# Side-chain changes in a nanobody against arsenate reductase

A glutamate on a β-strand of arsenate reductase from Pseudomonadota formed a salt bridge with the starting nanobody. The surrounding site took in neighboring strands, a helix and several loops.

Target sequence: MNPSSSTSSPRVTIYHNARCSNSRGALAILREQGIEPEIVDYIAQPLDVSQLKALIGLLRVPVRDVMRSKEAVFQELGLDAAGVSDSQLIEAIAQHPILLNRPIVVTGERALLCRPPELVRNLLEN

Starting binder: QLQLVESGGGLVQAGGSLRLSCTASGFANTMGWFRQGPGKEREFVASIIFLPGRTYYADSVKGRFTISRDNAKNTLYLQMNSLKSEDTAVYYCATYKLVGRGLSPEEGYDYWGKGTRVTVSS

Predicted structure:
Amino acid sequence: MNPSSSTSSPRVTIYHNARCSNSRGALAILREQGIEPEIVDYIAQPLDVSQLKALIGLLRVPVRDVMRSKEAVFQELGLDAAGVSDSQLIEAIAQHPILLNRPIVVTGERALLCRPPELVRNLLEN
Amino acid sequence: QLQLVESGGGLVQAGGSLRLSCTASGFANTMGWFRQGPGKEREFVASIIFLPGRTYYADSVKGRFTISRDNAKNTLYLQMNSLKSEDTAVYYCATYKLVGRGLSPEEGYDYWGKGTRVTVSS
């Protein structure tokens, strides 16, 4: 067994919450395919604004599509209101990481919200 | 597609410093530096991953080289200090598209610049 994981950069990052079955499922699929990702507990290690902007750019979907609108803080901040900008949404996620949906898997040029977990395979087929 | 252009190479005396730049035509989450010395195979030098913000270095350059990036300019840098004659090489900027496990550092990098030459004289 070659211990190359310590001497080469990981090619995949997963923004992950261990309490989330979709997060655990996506991670299991990556490992089944022989991929050991960089695992990030994004609640404990939040993304800052610049990282969130980059992530949204790789996801290529509206910011709201990757937010958890059922969280109490989403309603408390009025994030559903007309006129709330993408920048305001991104700042809200930076301040309240639970607002970011999970798991999000990132490669060199793509990111994908893997709900259901099997969607992670779409990143692997290129 | 993604285009990479290196600059900053040149002739420098041993113990000196150089800073290499690589401008990308768009955002790439992982960018890296590779080099090929005379008569040698291309080897990994350093890489930087923006999401989640990690850097990696070959053992031969740790402590002497620093990789960084400026995302606003889509520019990757390599600050090379305490240069040695064995650092003489063509330096390539690279990004990857493909995902895979256990690949050699070079495998899976699909986008490469044409390189910039660094010559370290004794």
């Amino acid at each position: 067994m070659n211990p190359s994981s310590s001497t080469s950069s990981p090619r995949v990052t997963i923004y992950h919450n261990a309490r989330c079955s979709n997060s655990r499922g996506a991670l299991a699929i990556l490992r089944e395919q022989g991929i050991e990702p960089e695992i990030v507990d994004y609640i404990a290690q939040p993304l800052d604004v610049s990282q969130l902007k980059a992530l949204i750019g790789l996801l290529r979907v509206p910011v709201r599509d990757v937010m958890r609108s059922k969280e109490a803080v989403f309603q408390e901040l009025g994030l559903d209101a007309a006129g709330v900008s993408d920048s305001q949404l991104i700042e809200a996620i930076a301040q309240h990481p639970i607002l970011l949906n999970r798991p999000i898997v990132v490669t060199g040029e793509r990111a994908l919200l893997c709900r259901p977990p099997e969607l992670v395979r779409n990143l692997l087929e290129n | 597609q993604l285009q990479l252009v290196e600059s900053g190479g040149g002739l420098v005396q041993a113990g000196g410093s150089l800073r290499l730049s690589c401008t990308a035509s768009g955002f790439a989450n992982t960018m890296g530096w590779f080099r090929q010395g005379p008569g040698k195979e291309r080897e990994f030098v350093a890489s930087i991953i923006f999401l989640p913000g990690r850097t990696y270095y070959a053992d031969s350059v740790k402590g002497r080289f620093t990789i960084s990036r400026d995302n606003a300019k889509n520019t990757l840098y390599l600050q090379m200090n305490s240069l040695k004659s064995e650092d003489t090489a063509v330096y390539y900027c690279a990004t990857y598209k493909l995902v895979g496990r256990g690949l050699s550092p070079e495998e899976g990098y699909d986008y490469w610049g044409k390189g910039t030459r660094v010559t370290v004289s004794s």

All structures and binding changes were computed, not measured in the laboratory. Residues were numbered sequentially along each chain, without an antibody scheme. Each design modified the running best, initially the starting binder.

## Pro52 to Tyr

Binder Pro52, which rested against target Thr13, Tyr15, Glu38 and Val40, was changed to Tyr. The variant's predicted grip was far looser than before. No reliable pose emerged, possibly because a phenol ring could not fit where compact proline had met the strands.

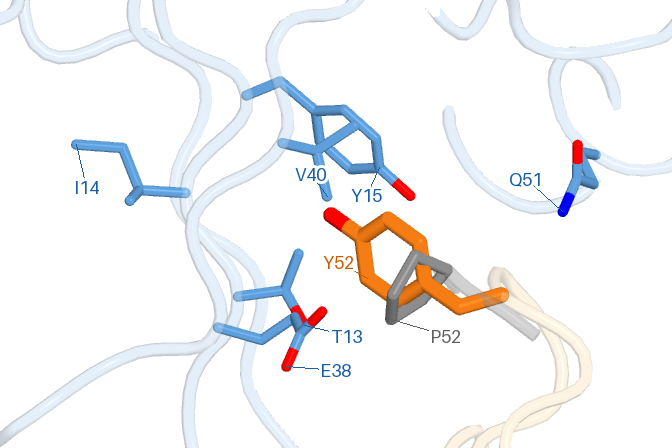
Pro52 to Tyr laid onto the earlier pose, with the old side chain gray, the new one orange and target residues, including Thr13, Tyr15 and Val40, blue. Only one of the repeated predictions is pictured each time, with dashes for its possible hydrogen bonds; the discussion ignores those that don't recur across predictions.

## Tyr56 to Asn

Binder Tyr56 lay against target Ser9 and Pro10. Introducing Asn sharply lowered the predicted affinity. The binder could not be placed with confidence, suggesting that a short amide was a poor substitute for a broad ring against this loop.

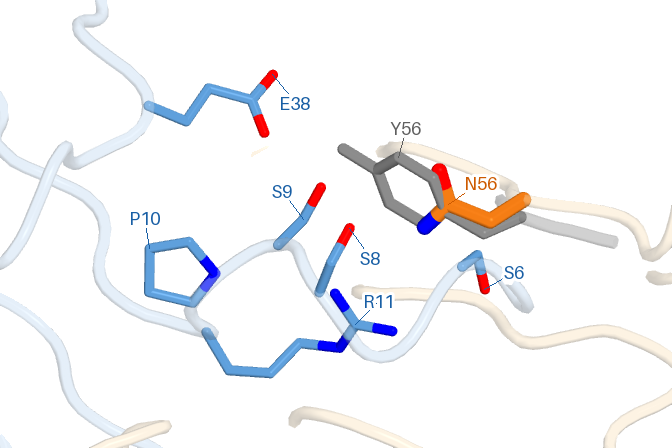
Tyr56 to Asn beside target Ser9, Pro10 and Arg11.

## Phe50 to Trp and Tyr96 to Pro

Binder Phe50 contacted target Ser50, Gln51 and Ala54, while binder Tyr96 hydrogen-bonded to the backbone of target Arg11. With Trp and Pro in their respective places, modelled binding was much worse. The pose was uncertain. Either added bulk at the helix or loss of the tyrosine could have been responsible.

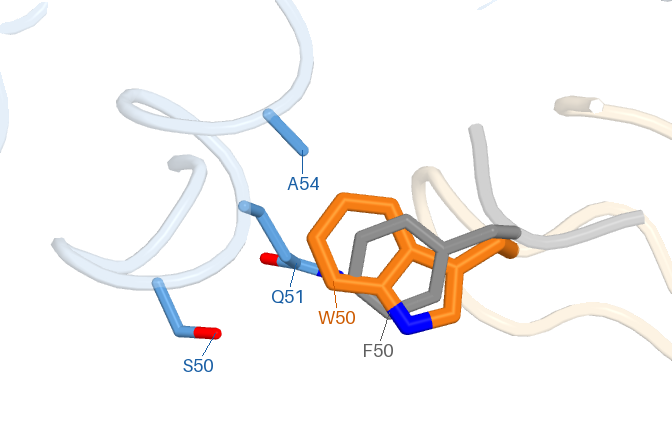
Phe50 to Trp beside target Ser50, Gln51 and Ala54.

## Phe50 to Met and Gly108 to Asp

Binder Phe50, on that same helix, became Met, and binder Gly108, which grazed target Arg11, became Asp. Predicted binding fell steeply. No dependable pose was available to distinguish the loss of an aromatic ring from the replacement of a flexible glycine.

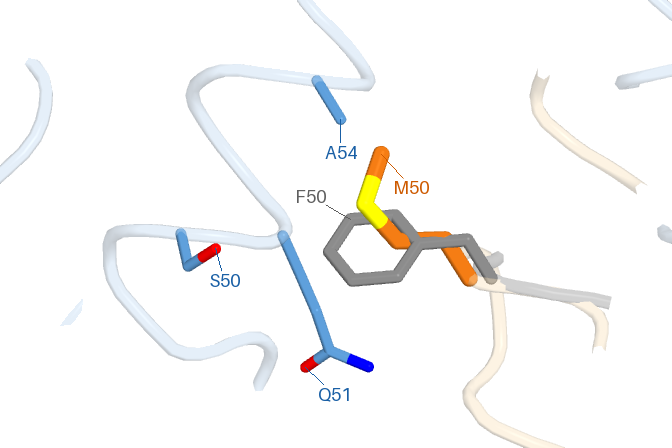
Phe50 to Met beside target Ser50, Gln51 and Ala54.

## Leu51 to His

Binder Leu51 nestled among target Gln51, Ala54, Leu55 and Val106, with a backbone hydrogen bond to Thr13. According to the prediction, the His variant bound far worse than the running best. It had no reliable pose, and a polar ring probably suited this largely hydrophobic pocket poorly.

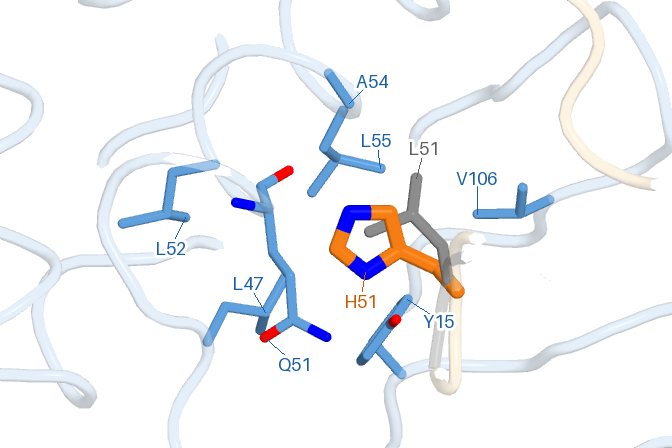
Leu51 to His laid onto the earlier pose, near target Ala54, Leu55 and Val106.

## Leu98 to Gly

Binder Leu98 only brushed target Asn126. When Gly was introduced, predicted binding improved greatly, and this design became the running best. The pose shifted, and binder Gly98 formed a backbone-to-backbone hydrogen bond with target Gly108. Binder Lys97 also gained backbone hydrogen bonds with target Thr107, Gly108 and Glu109. Removing the side chain probably gave the binder's loop the room or flexibility to pair with the target's.

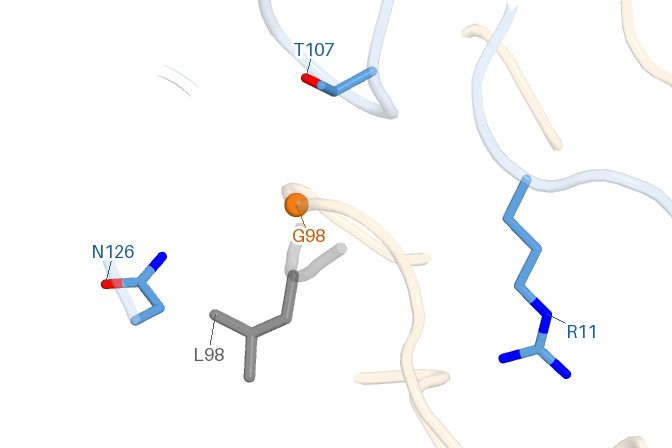
Leu98 to Gly near target Arg11, Thr107 and Asn126.

## Leu51 to Thr

Binder Leu51, whose pocket now also included target Tyr15, was changed to Thr. The computed grip was much looser. The binder adopted a different pose, with Thr51 against target Leu112 and Leu119 and hydrogen-bonded to the Leu113 backbone. A small polar residue apparently could not anchor the original arrangement.

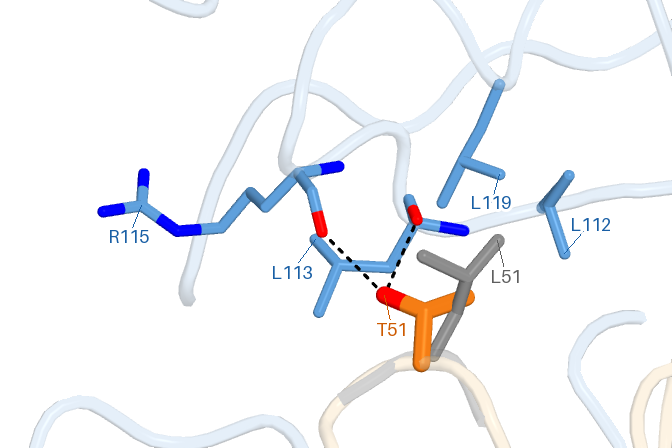
Leu51 to Thr with the old binder laid onto the new pose, near target Leu112, Leu113 and Leu119.

## Leu51 to Phe

Binder Leu51, seated among target Tyr15, Leu55 and Val106, was changed to Phe. This greatly lowered the expected affinity and left the pose unresolved. Hydrophobicity alone seemed insufficient, perhaps because the rigid ring was too large for the pocket.

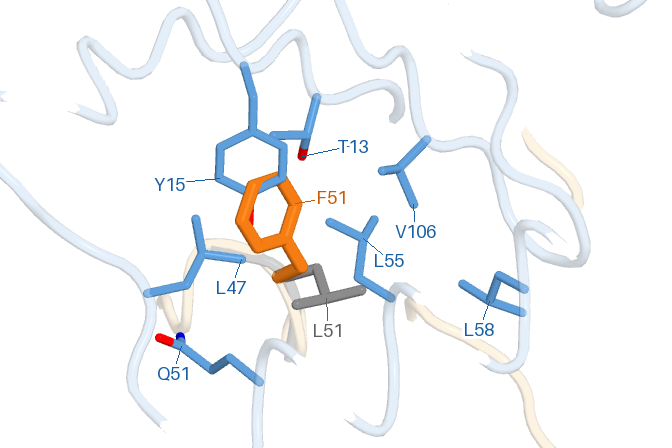
Leu51 to Phe laid onto the earlier pose, near target Tyr15, Leu55 and Val106.

## Tyr56 to His

Binder Tyr56 still covered target Ser9 and Pro10. With His there, modelled binding was worse. His56 touched and hydrogen-bonded to Ser9 but no longer lay against Pro10, and binder Leu51 lost its backbone bond to target Thr13. As with Asn, a smaller polar side chain seemed unable to replace tyrosine's packing.

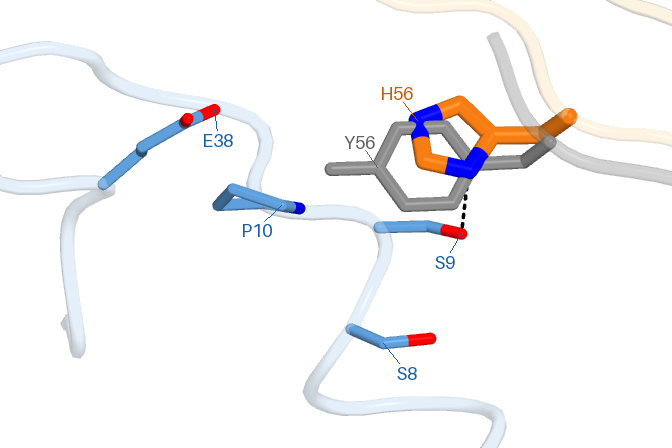
Tyr56 to His beside target Ser9, Pro10 and Glu38.

## Ile49 to Arg

Binder Ile49, in marginal contact with target Pro10 and Thr13, was changed to Arg. Predicted binding rose, and the change was carried forward. Arg49 formed a salt bridge with target Glu38 and hydrogen bonds to Thr13 and the Pro10 backbone. Its length and positive charge probably engaged polar groups that isoleucine could not use.

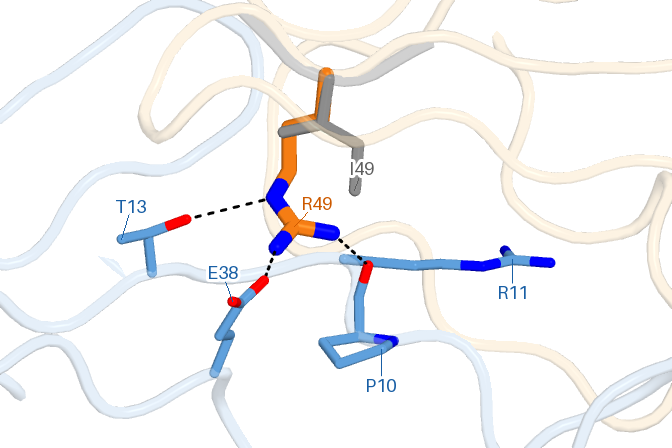
Ile49 to Arg near target Pro10, Thr13 and Glu38.

## Leu51 to Val

Binder Leu51 contacted target Tyr15, Gln51, Ala54, Leu55 and Val106. The Val variant was predicted to bind far worse than the running best. Val51 kept Tyr15, Ala54 and Leu55 but lost Gln51, Val106 and the backbone bond to target Thr13. Together with His, Thr and Phe, this suggested that the pocket favored leucine's reach and shape as well as its hydrophobicity.

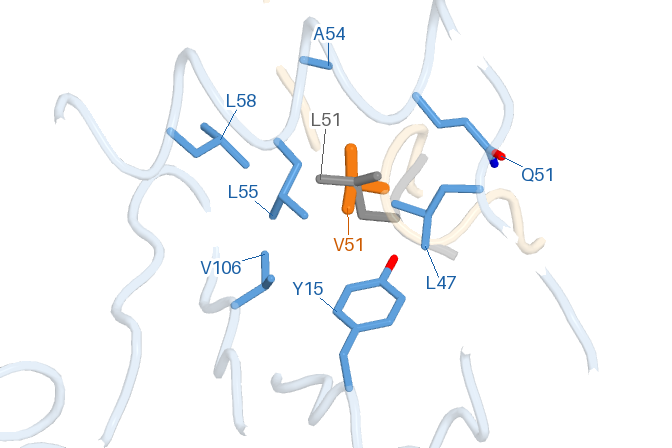
Leu51 to Val near target Tyr15, Ala54, Leu55 and Val106.

## Pro105 to Gln

Binder Pro105 made a backbone hydrogen bond with target Arg11. When Gln was introduced, computed binding was greatly weakened. Gln105 lost that bond and merely grazed target Pro3, while binder Arg49 and Leu51 each lost some packing. Proline's rigidity may have held the loop in position for Arg11.

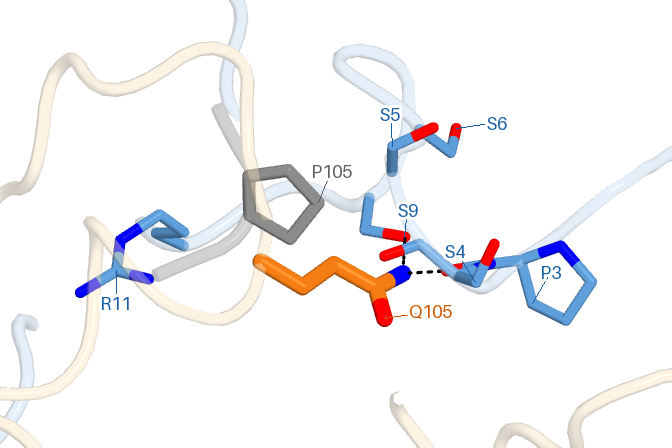
Pro105 to Gln near target Pro3, Ser6 and Arg11.

## Gly53 to Arg and Leu103 to Val

Binder Gly53, which scarcely reached target Gln51, became Arg, and binder Leu103, by now without a consistent target contact, became Val. The predicted grip was tighter, and both changes entered the running best.

Arg53 formed a salt bridge with target Asp48 and hydrogen bonds to Ser50 and Gln51, whereas Val103 found no stable partner. Binder Arg101 gained a hydrogen bond to target Gln33, although binder Asn29 lost its hold on target Val106 and Gly108. Arg53 was the more plausible contributor, but neither change was tested alone.

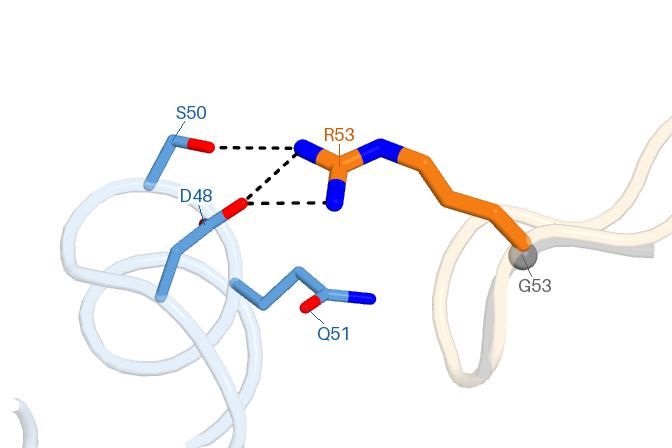
Gly53 to Arg beside target Asp48, Ser50 and Gln51.

## Phe50 to Tyr and Tyr96 to Asn

Binder Phe50 lay on target Ser50, Gln51 and Ala54, and binder Tyr96 on target Arg11 and Gly108. Introducing Tyr and Asn, respectively, sharply lowered the modelled affinity. No trustworthy pose resulted, so the cost could not be assigned to the added hydroxyl or the removed ring.

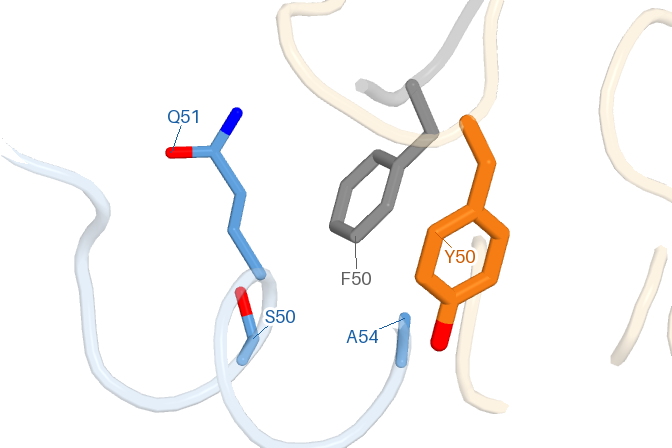
Phe50 to Tyr laid onto the earlier pose, beside target Ser50, Gln51 and Ala54.

## Asn29 to Gln and Arg49 to Glu

Binder Asn29 lightly touched target Leu58 and Val106 through Gly108, while binder Arg49 bonded to target Glu38 and the Pro10 backbone. With Gln at 29 and Glu at 49, predicted binding was much worse. Gln29 made a backbone hydrogen bond with target Glu109, and Glu49 placed a negative charge near Glu38. Repulsion in place of a salt bridge was a likely cause, although the changes were not separated.

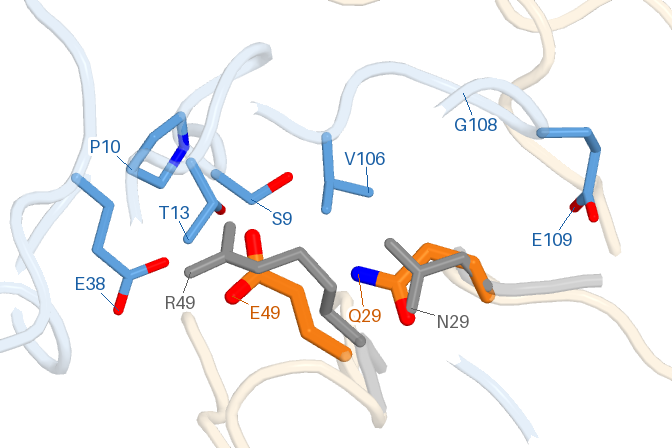
Asn29 to Gln and Arg49 to Glu near target Pro10, Glu38 and Glu109.

## The best design and the target's preferences

The best design carried Ile49 to Arg, Gly53 to Arg, Leu98 to Gly and Leu103 to Val. It was predicted to bind far better than the start, with a confidently modelled interface.

Final binder: QLQLVESGGGLVQAGGSLRLSCTASGFANTMGWFRQGPGKEREFVASIRFLPRRTYYADSVKGRFTISRDNAKNTLYLQMNSLKSEDTAVYYCATYKGVGRGVSPEEGYDYWGKGTRVTVSS

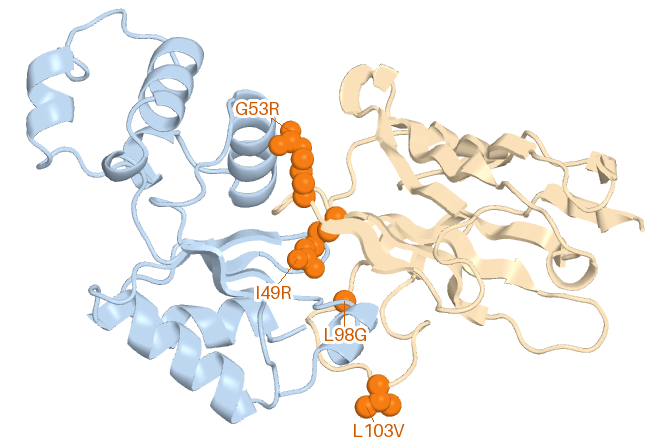
The final complex, with the target pale blue, the binder pale orange and side chains that differ from the start as orange spheres.

The predictions favored a close-fitting core, with binder Leu51 in the hydrophobic pocket, compact Pro52 on the strands and aromatic Tyr56 against target Ser9. Around it, they favored Arg49 opposite target Glu38 and, less certainly, Arg53 opposite target Asp48. Backbone shape also appeared important, with flexible Gly98 pairing with target Gly108 and rigid Pro105 meeting target Arg11.

The predictions disfavored smaller, bulkier or polar residues at binder position 51, a large ring at 52, smaller polar residues at 56, loss of proline at 105 and probably negative charge at 49. Retaining binder Phe50 and Tyr96 also seemed prudent, although both were altered only in paired changes.